Redesigning a Nanobody Against a Pyrobaculum HEPN Domain-Containing Protein

The target was a HEPN domain-containing protein from Pyrobaculum, in a chain that may be just one domain of it: MLDGAASELLKKVSEACRDEAFYRAHRDICIAARLALLNVKGGGVKLRPSLLRLESLSDKKAASYVLREIRREVGPVTDGESLKRAAAALVYRRLAERL
The binder was a nanobody of 125 residues, and its starting sequence was: QVQLVESGGGSVQAGGSLRLSCAASGSISSFNTVGWFRQAPGKEREGVAALIGVLSLTYYADSVKGRFTVSLDNAKNTVYLQMNSLKPEDTALYYCAALSNRASISVKPESMDYWGQGTQVTVSA

The two are predicted to dock like this:
Amino acid sequence: MLDGAASELLKKVSEACRDEAFYRAHRDICIAARLALLNVKGGGVKLRPSLLRLESLSDKKAASYVLREIRREVGPVTDGESLKRAAAALVYRRLAERL
Amino acid sequence: QVQLVESGGGSVQAGGSLRLSCAASGSISSFNTVGWFRQAPGKEREGVAALIGVLSLTYYADSVKGRFTVSLDNAKNTVYLQMNSLKPEDTALYYCAALSNRASISVKPESMDYWGQGTQVTVSA
């Protein structure tokens, strides 16, 4: 569940990720933040790289890592809220590791 | 070129307080990270407290949480470290450091772009 303080941090991360240099240095954080803020409806979300429409090899590699970590957390079949919650948790964990 | 100048170090008894200042020659609000690091004799340099401006976060080492407070005065272009309830284990050379590299956010010493020369803090039992 995303609360107000957690949601604000995700917004700040999303803003920072608009900077190309920051993005390239923190692809996994930025991709996870996009998933955490993704407006996904319904249940049964399929966790595939195409969900993010990423083109570069570096982005696809980072996306594969992020999706693998999310699957580890919530399993092979997820609803939108479980996806977003797991993605947010990954953002916080990876930020803490870089600090 | 950015210069960082620390002041406010000195000797105090355990339980005492000190306030360190770090004046910057360039705009301190433009840094991804600005904060305080320390190195005790025989130990590696470690992060103490930092402002991660790009994310609006404040970092504290576990050993100083609740005792130290980092803050910024944009008008004076100065970062402060308020150190309360000082312990002999806090004895160290304290450095101000900043990270302006847009490709990084970190509180690790090896990631910092700019360093001050340090100010000594000595806490006697």
């Amino acid at each position: 569940m995303l609360d107000g303080a957690a949601s604000e941090l995700l917004k700040k991360v999303s803003e920072a990720c608009r900077d190309e240099a920051f993005y390239r240095a923190h692809r996994d954080i930025c991709i996870a933040a996009r998933l955490a803020l993704l407006n996904v409806k319904g249940g049964g979300v399929k966790l595939r790289p195409s969900l993010l429409r990423l083109e570069s090899l570096s982005d696809k590699k980072a996306a594969s890592y992020v999706l693998r970590e999310i699957r580890r957390e919530v399993g092979p079949v997820t609803d939108g809220e479980s996806l977003k919650r797991a993605a947010a948790a990954l953002v916080y964990r990876r930020l803490a590791e870089r600090l | 070129q950015v210069q960082l100048v620390e002041s406010g170090g000195g000797s105090v008894q355990a339980g005492g307080s000190l306030r360190l200042s770090c004046a910057a020659s360039g705009s301190i609000s433009s840094f991804n990270t600005v904060g305080w690091f320390r190195q005790a004799p025989g130990k590696e340099r470690e992060g103490v407290a930092a402002l991660i401006g790009v994310l609006s976060l404040t970092y504290y080492a576990d050993s100083v949480k609740g005792r130290f407070t980092v803050s910024l005065d944009n008008a004076k272009n100065t970062v402060y470290l308020q150190m309360n309830s000082l312990k002999p284990e806090d004895t160290a050379l304290y450095y101000c450091a900043a990270l302006s590299n847009r490709a990084s956010i970190s509180v690790k010493p090896e990631s910092m772009d700019y360093w001050g020369q340090g100010t000594q803090v000595t806490v006697s039992a």

Both chains were numbered sequentially as shown, not by an antibody scheme. The structures here, and every verdict on binding, came from a computational model judging predicted interfaces; nothing was measured at the bench.

The nanobody sat against a mostly helical patch of the target. Much of that patch was greasy: L9, V13, A16, A21, F22, A25 and L95, with L99 in a loop nearby. Around it lay polar and charged groups: K12, D19, H26, E97 and R98. In the starting model, the binder's second loop, CDR2, placed L55 against the target's V13, S56 against K12 and L57 against L9. Its third loop, CDR3, placed I105 against F22 and H26, and V107 against L99, while the K108 side chain hydrogen-bonded to the backbone of L99. Each candidate was built on the best design so far and replaced it only if predicted to bind better.

The first candidate carried two mutations in CDR3, A103V and S104D. Engagement of the target by the A103V, S104D variant was predicted to wane. In the start, A103 had only brushed the target's A21, A25 and H26, and S104 had only brushed H26. The model could not place the variant reliably, so its new contacts are unknown. The bulkier valine may have crowded a close-fitting spot, but the two changes were not separated. The start remained the best design so far.

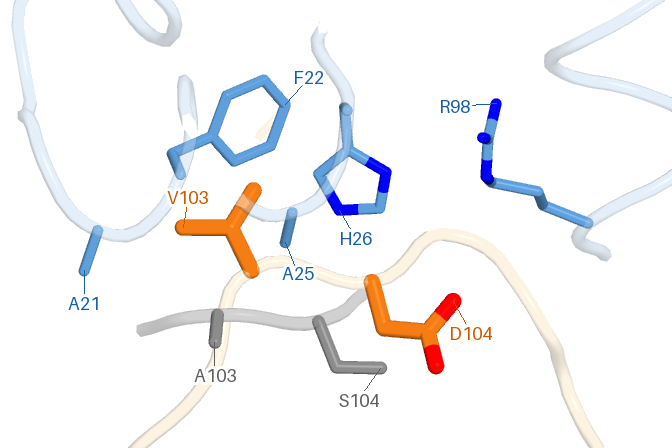
A103V and S104D, laid onto the earlier design's pose, near target residues A21, F22, A25, H26 and R98, with the old side chains gray, the new ones orange and the target's residues blue. Only one of the repeated predictions is pictured each time, with dashes for its possible hydrogen bonds; the description keeps to bonds found in a majority of the models.

The next candidate paired S106E with K108V, also in CDR3. Grafting both onto the best design so far was predicted to loosen its grip on the target. S106 had made only slight contact with the target's R98, whereas K108 had hydrogen-bonded through its side chain to the L99 backbone. Valine's side chain cannot form that bond, which may have contributed to the loss. The variant's own pose was unreliable, and glutamate's share stayed unknown. The start was kept again.

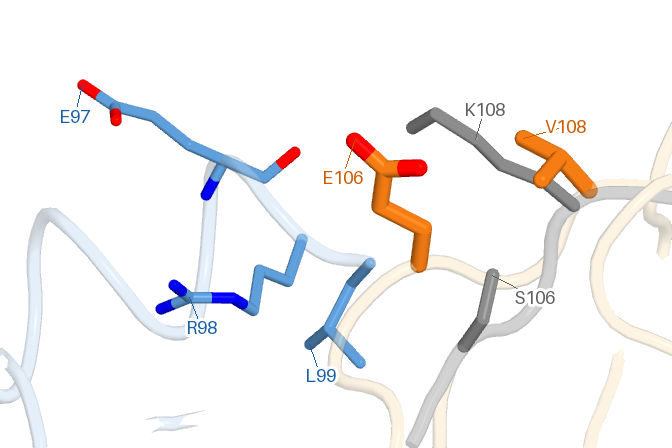
S106E and K108V, laid onto the earlier design's pose, near target residues E97, R98 and L99.

Then came V54I with S56K, neighbors in CDR2. Applied to the best design so far, the pair was predicted to favor binding. V54 had touched the target's K12 and A16 only lightly; I54 packed against A16, D19 and F22. S56 had packed on K12, and K56 now formed a hydrogen bond to K12 through its own backbone. The larger isoleucine probably covered more of the greasy surface, though the pair shared the credit. This became the best design so far.

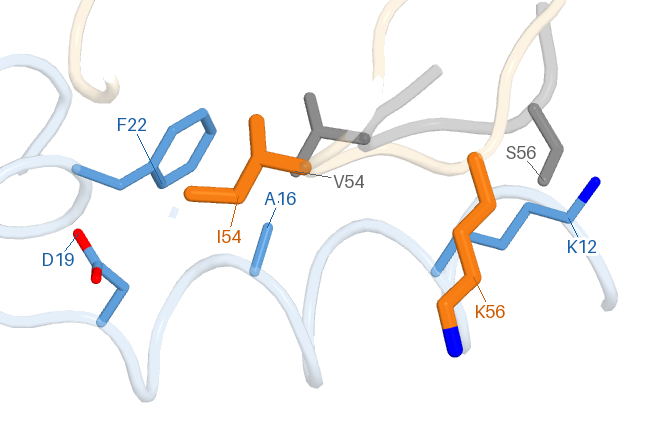
V54I and S56K near target residues K12, A16, D19 and F22.

The following candidate changed that new isoleucine alone: I54L. Engagement of the target by the I54L variant was predicted to wane sharply. I54 had packed on the target's A16, D19 and F22, and no trustworthy pose came back for L54. Leucine is as greasy as isoleucine and the same size, so neither property accounts for the drop; the different branching may matter, but the contacts don't settle it. I54 stayed.

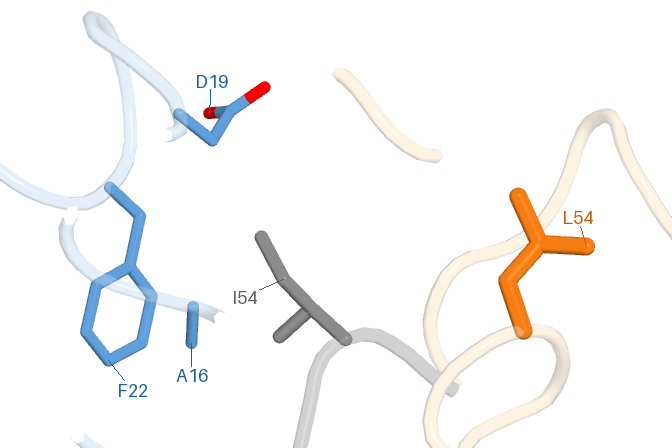
I54L, laid onto the earlier design's pose, near target residues A16, D19 and F22.

Next was L55D, one position along in CDR2. Grafting L55D onto the best design so far was predicted to loosen its grip on the target severely. L55 had been packed against the target's V13 and F22, and the model found no dependable placement for D55. Putting a negative charge against two greasy side chains probably carried a heavy cost. The mutation was dropped.

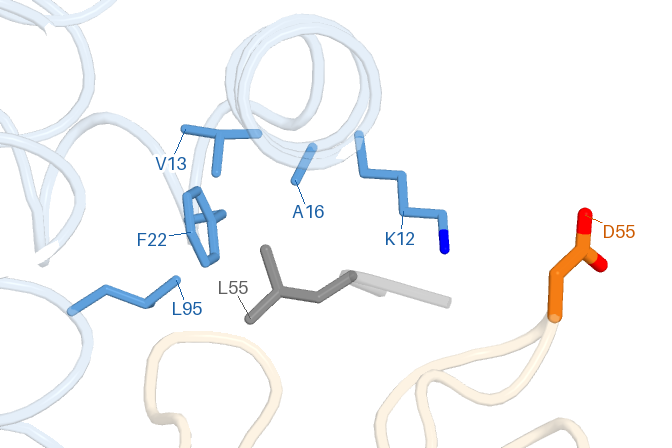
L55D, laid onto the earlier design's pose, near target residues K12, V13, A16, F22 and L95.

Another CDR2 candidate joined L55V to L57P. Applied to the best design so far, the pair was predicted to disfavor binding strongly. L55 had packed on the target's V13 and F22, and L57 on L9 and K12. With both replaced, the pose could not be trusted. Valine and proline are each smaller than leucine, so both sites may have lost greasy cover, but their effects could not be told apart. The best design so far was unchanged.

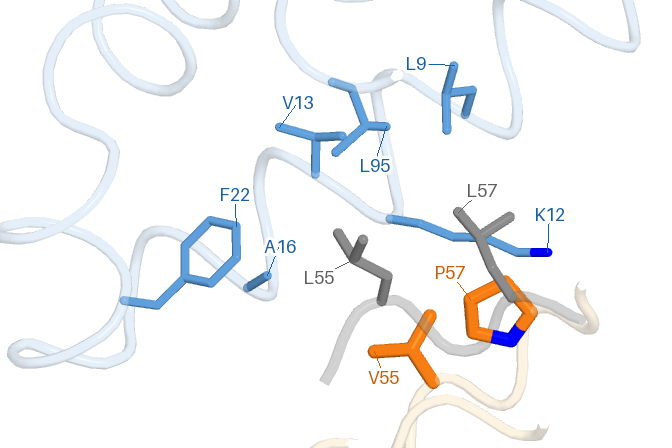
L55V and L57P, laid onto the earlier design's pose, near target residues L9, K12, V13, A16, F22 and L95.

L55V returned in the next candidate, this time with R102Y in CDR3. Engagement of the target by the L55V, R102Y variant was predicted to wane greatly. R102 had formed a salt bridge with the target's D19, while L55 covered V13 and F22. Tyrosine has no positive charge with which to keep that salt bridge, a likely part of the loss. The new pose was again unreliable, and L55V had still not been judged alone. Neither mutation was carried forward.

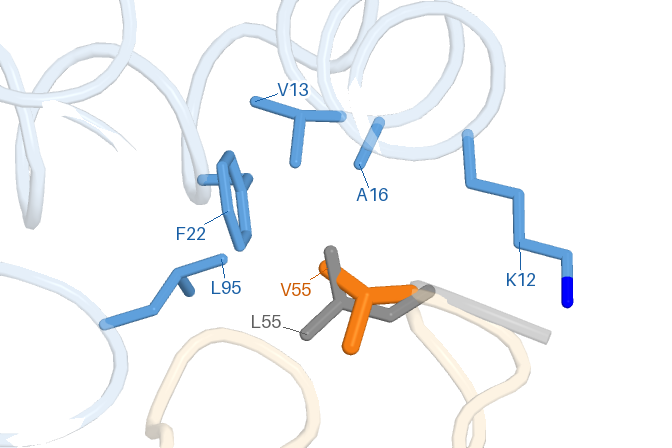
L55V near target residues K12, V13, A16, F22 and L95.

The next candidate was L57M, near the end of CDR2. Grafting L57M onto the best design so far was predicted to improve its grip on the target. L57 had packed on the target's L9 and K12; M57 kept both and added L2. Nearby, the binder's T58 and Y60 gained backbone-to-backbone hydrogen bonds with the target's D3 and M1, and Y59 packed on M1. Methionine's longer, still greasy side chain may have helped it reach L2. M57 joined the best design so far.

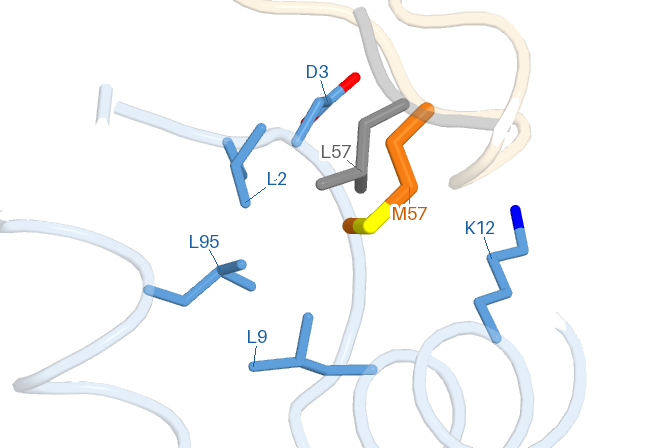
L57M near target residues L2, D3, L9, K12 and L95.

After that came S106R in CDR3. Applied to the best design so far, S106R was predicted to be roughly binding-neutral. Like the serine before it, R106 only grazed the target's R98 and L99. Elsewhere, the binder's L55 gained packing on F22, while V107 lost its packing on L99 and K108 lost its hydrogen bond to the L99 backbone. Those gains and losses may have offset one another. Serine stayed at 106.

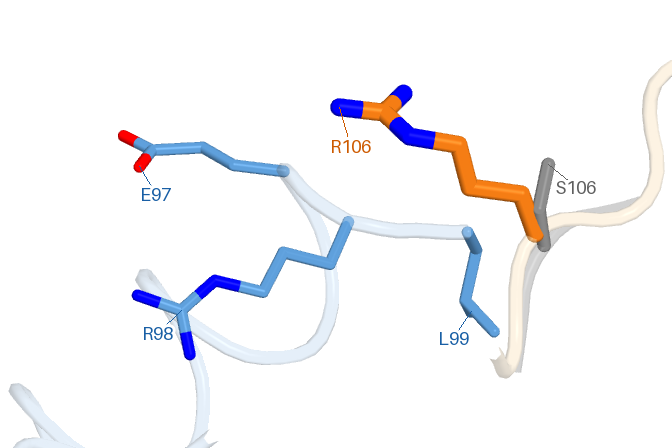
S106R near target residues E97, R98 and L99.

A further CDR3 pair combined R102Q with V107A. Engagement of the target by the R102Q, V107A variant was predicted to wane severely. R102 had packed on the target's D19 and formed a salt bridge with it; Q102 made no steady contact. V107 had packed on L99, and A107 only skimmed R98 and L99. K108 did gain a side-chain hydrogen bond to the E97 backbone, but M57 lost L2 and I105 lost L95. Glutamine's lack of charge may explain much of the damage, though alanine changed at the same time. Both were set aside.

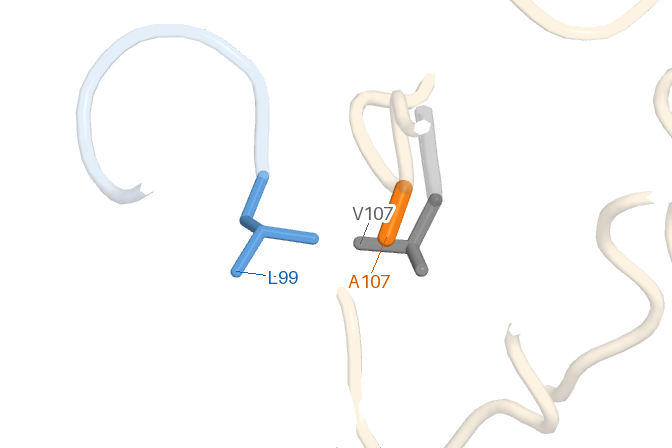
V107A near target residue L99.

The next candidate went back to CDR2 with L55F. Grafting L55F onto the best design so far was predicted to loosen its grip on the target badly. L55 was now packed on the target's V13 and L95, and the model could not settle F55 into a credible pose. Phenylalanine is also greasy, so its bulkier aromatic ring was the likelier problem. L55 was retained.

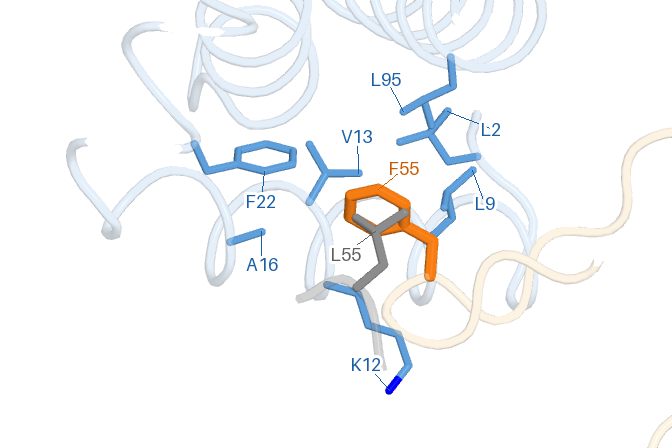
L55F near target residues L2, L9, K12, V13, A16, F22 and L95.

I54W in CDR2 was then combined with I105P in CDR3. Applied to the best design so far, the pair was predicted to disfavor binding strongly. I54 had packed on the target's A16, D19 and F22, and I105 on L95 and R98. The variant's contacts could not be read with confidence. Tryptophan may have been too large for the space I54 filled, but the proline could equally have been at fault. Both isoleucines stayed.

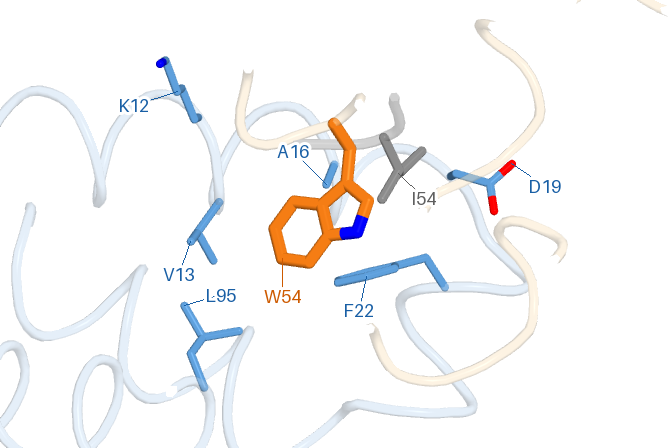
I54W near target residues K12, V13, A16, D19, F22 and L95.

Another pair spanned the same two loops: M57I and A103D. Engagement of the target by the M57I, A103D variant was predicted to wane severely. M57 had packed on the target's L2, L9 and K12. A103 had packed on A21 and made a hydrogen bond to H26 through its backbone. No firm pose replaced these contacts. A charged aspartate beside A21 was probably unwelcome, but the shorter isoleucine may have contributed too. The best design so far did not change.

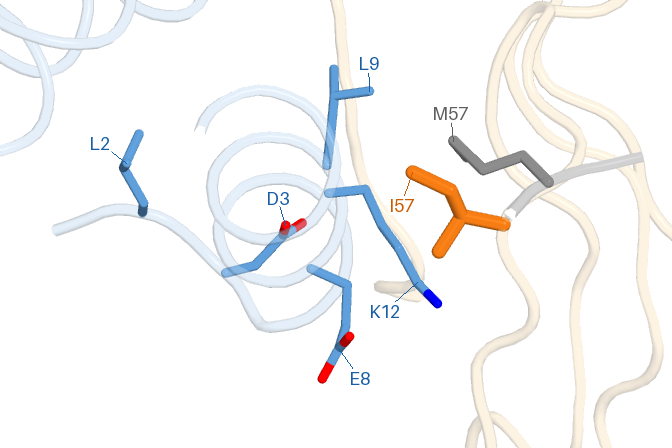
M57I near target residues L2, D3, E8, L9 and K12.

The next candidate put L55G together with M57L, which restored the starting leucine at 57. Grafting both onto the best design so far was predicted to loosen its grip on the target drastically. L55 had covered the target's V13 and L95, and M57 had covered L2, L9 and K12; the variant's placement was too uncertain to interpret. Glycine has no side chain to cover greasy neighbors, a plausible large part of the loss, though the pair was not split. L55 and M57 both stayed.

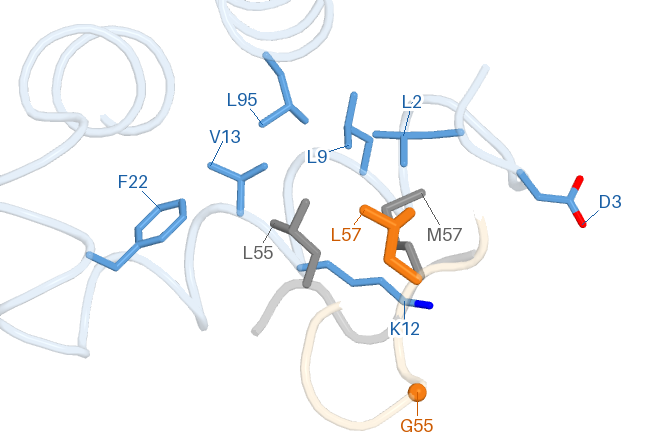
L55G and M57L, laid onto the earlier design's pose, near target residues L2, D3, L9, K12, V13, F22 and L95.

Then I105Y was tried in CDR3. Applied to the best design so far, I105Y was predicted to disfavor binding strongly. I105 had packed on the target's L95 and R98. Y105 touched more: it packed on F22, H26, L95, R98 and L99, and its side chain hydrogen-bonded to the L95 backbone. Yet T58 and Y60 lost their backbone bonds to D3 and M1, and R102 lost its packing on D19. The larger side chain may have disturbed the rest of the interface, but the contacts alone don't fully explain so large a drop. I105 was kept.

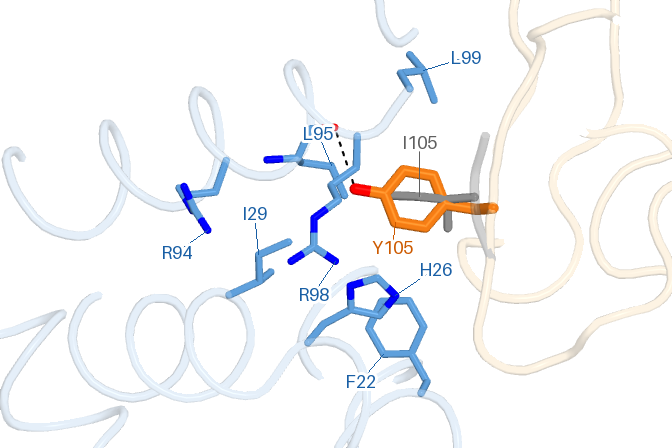
I105Y near target residues F22, H26, I29, R94, L95, R98 and L99.

S106R came back in the next candidate, now joined by F31L in CDR1. Engagement of the target by the F31L, S106R variant was predicted to intensify. F31 had made no steady contact, and L31 just brushed the target's D19. This time R106 formed a side-chain hydrogen bond to the E97 backbone. L55 and A103 gained packing on F22, and I105 on L99, while M57 lost L2 and K12 and T58 lost its bond to D3. Since S106R alone had been neutral, the gain may have depended on F31L or on the combination; F31L was never tested alone. Both mutations entered the best design so far.

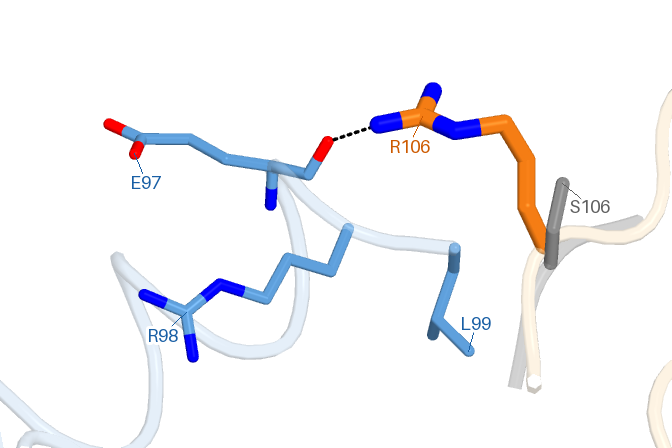
S106R near target residues E97, R98 and L99.

The next candidate was I105P, this time by itself. Grafting I105P onto the best design so far was predicted to loosen its grip on the target drastically. I105 had packed on the target's H26 and L99, and P105 yielded no reliable pose. Proline is smaller and stiffens the backbone, so it may have cost both contact and loop shape. The isoleucine stayed.

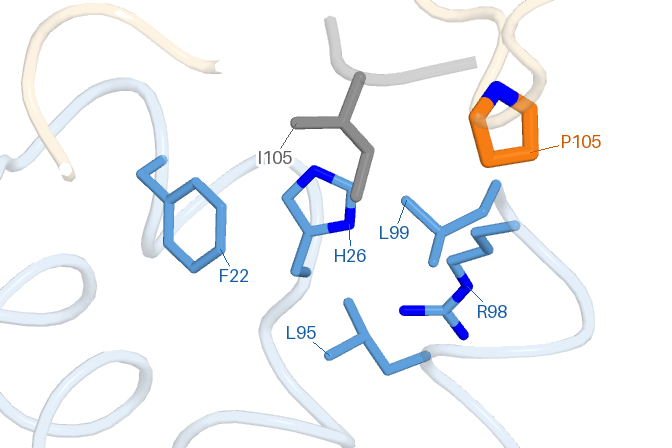
I105P, laid onto the earlier design's pose, near target residues F22, H26, L95, R98 and L99.

That left the F31L, S106R design as the overall best, carrying F31L, V54I, S56K, L57M and S106R relative to the start: QVQLVESGGGSVQAGGSLRLSCAASGSISSLNTVGWFRQAPGKEREGVAALIGILKMTYYADSVKGRFTVSLDNAKNTVYLQMNSLKPEDTALYYCAALSNRASIRVKPESMDYWGQGTQVTVSA

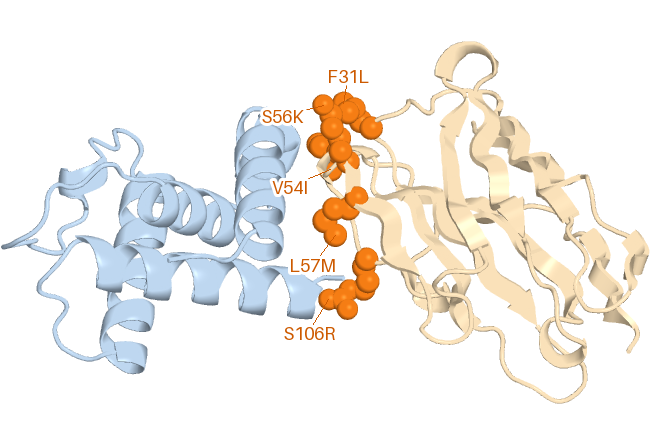
The whole final complex, with the target pale blue, the binder pale orange and the side chains that differ from the start shown as orange spheres.

It was predicted to bind far better than the start, and the model was moderately confident in its interface. Whether it truly binds is unknown.

What, then, did the predictions favor for this target? Above all, a close-fitting greasy CDR2. Position 54 favored isoleucine, against the target's A16, D19 and F22; leucine alone did badly, and tryptophan failed in a pair. Position 55 favored leucine, against V13, F22 and L95. Aspartate and phenylalanine each failed there alone, while valine and glycine failed only in company. Position 57 favored methionine, which packed on L9 in the final model; it was predicted to improve on leucine, while proline and isoleucine were tried only in losing pairs. K56 contributed a backbone hydrogen bond to K12, so its side chain's own value remained unclear.

In CDR3, the predictions favored a positive charge at 102 to meet the target's D19, though both replacements came with other changes. They also favored a small, uncharged residue at 103, beside A21 and F22, again judged only from pairs. Position 105 favored isoleucine, against H26 and L99: tyrosine and proline each failed alone, and tyrosine did so despite touching more of the target. Arginine at 106 could reach the E97 backbone, but its benefit appeared only alongside F31L. The things to avoid, on these predictions, were charge against the greasy patch, oversized side chains at 55 and 105, proline at 105, and the assumption that more contacts must mean better binding.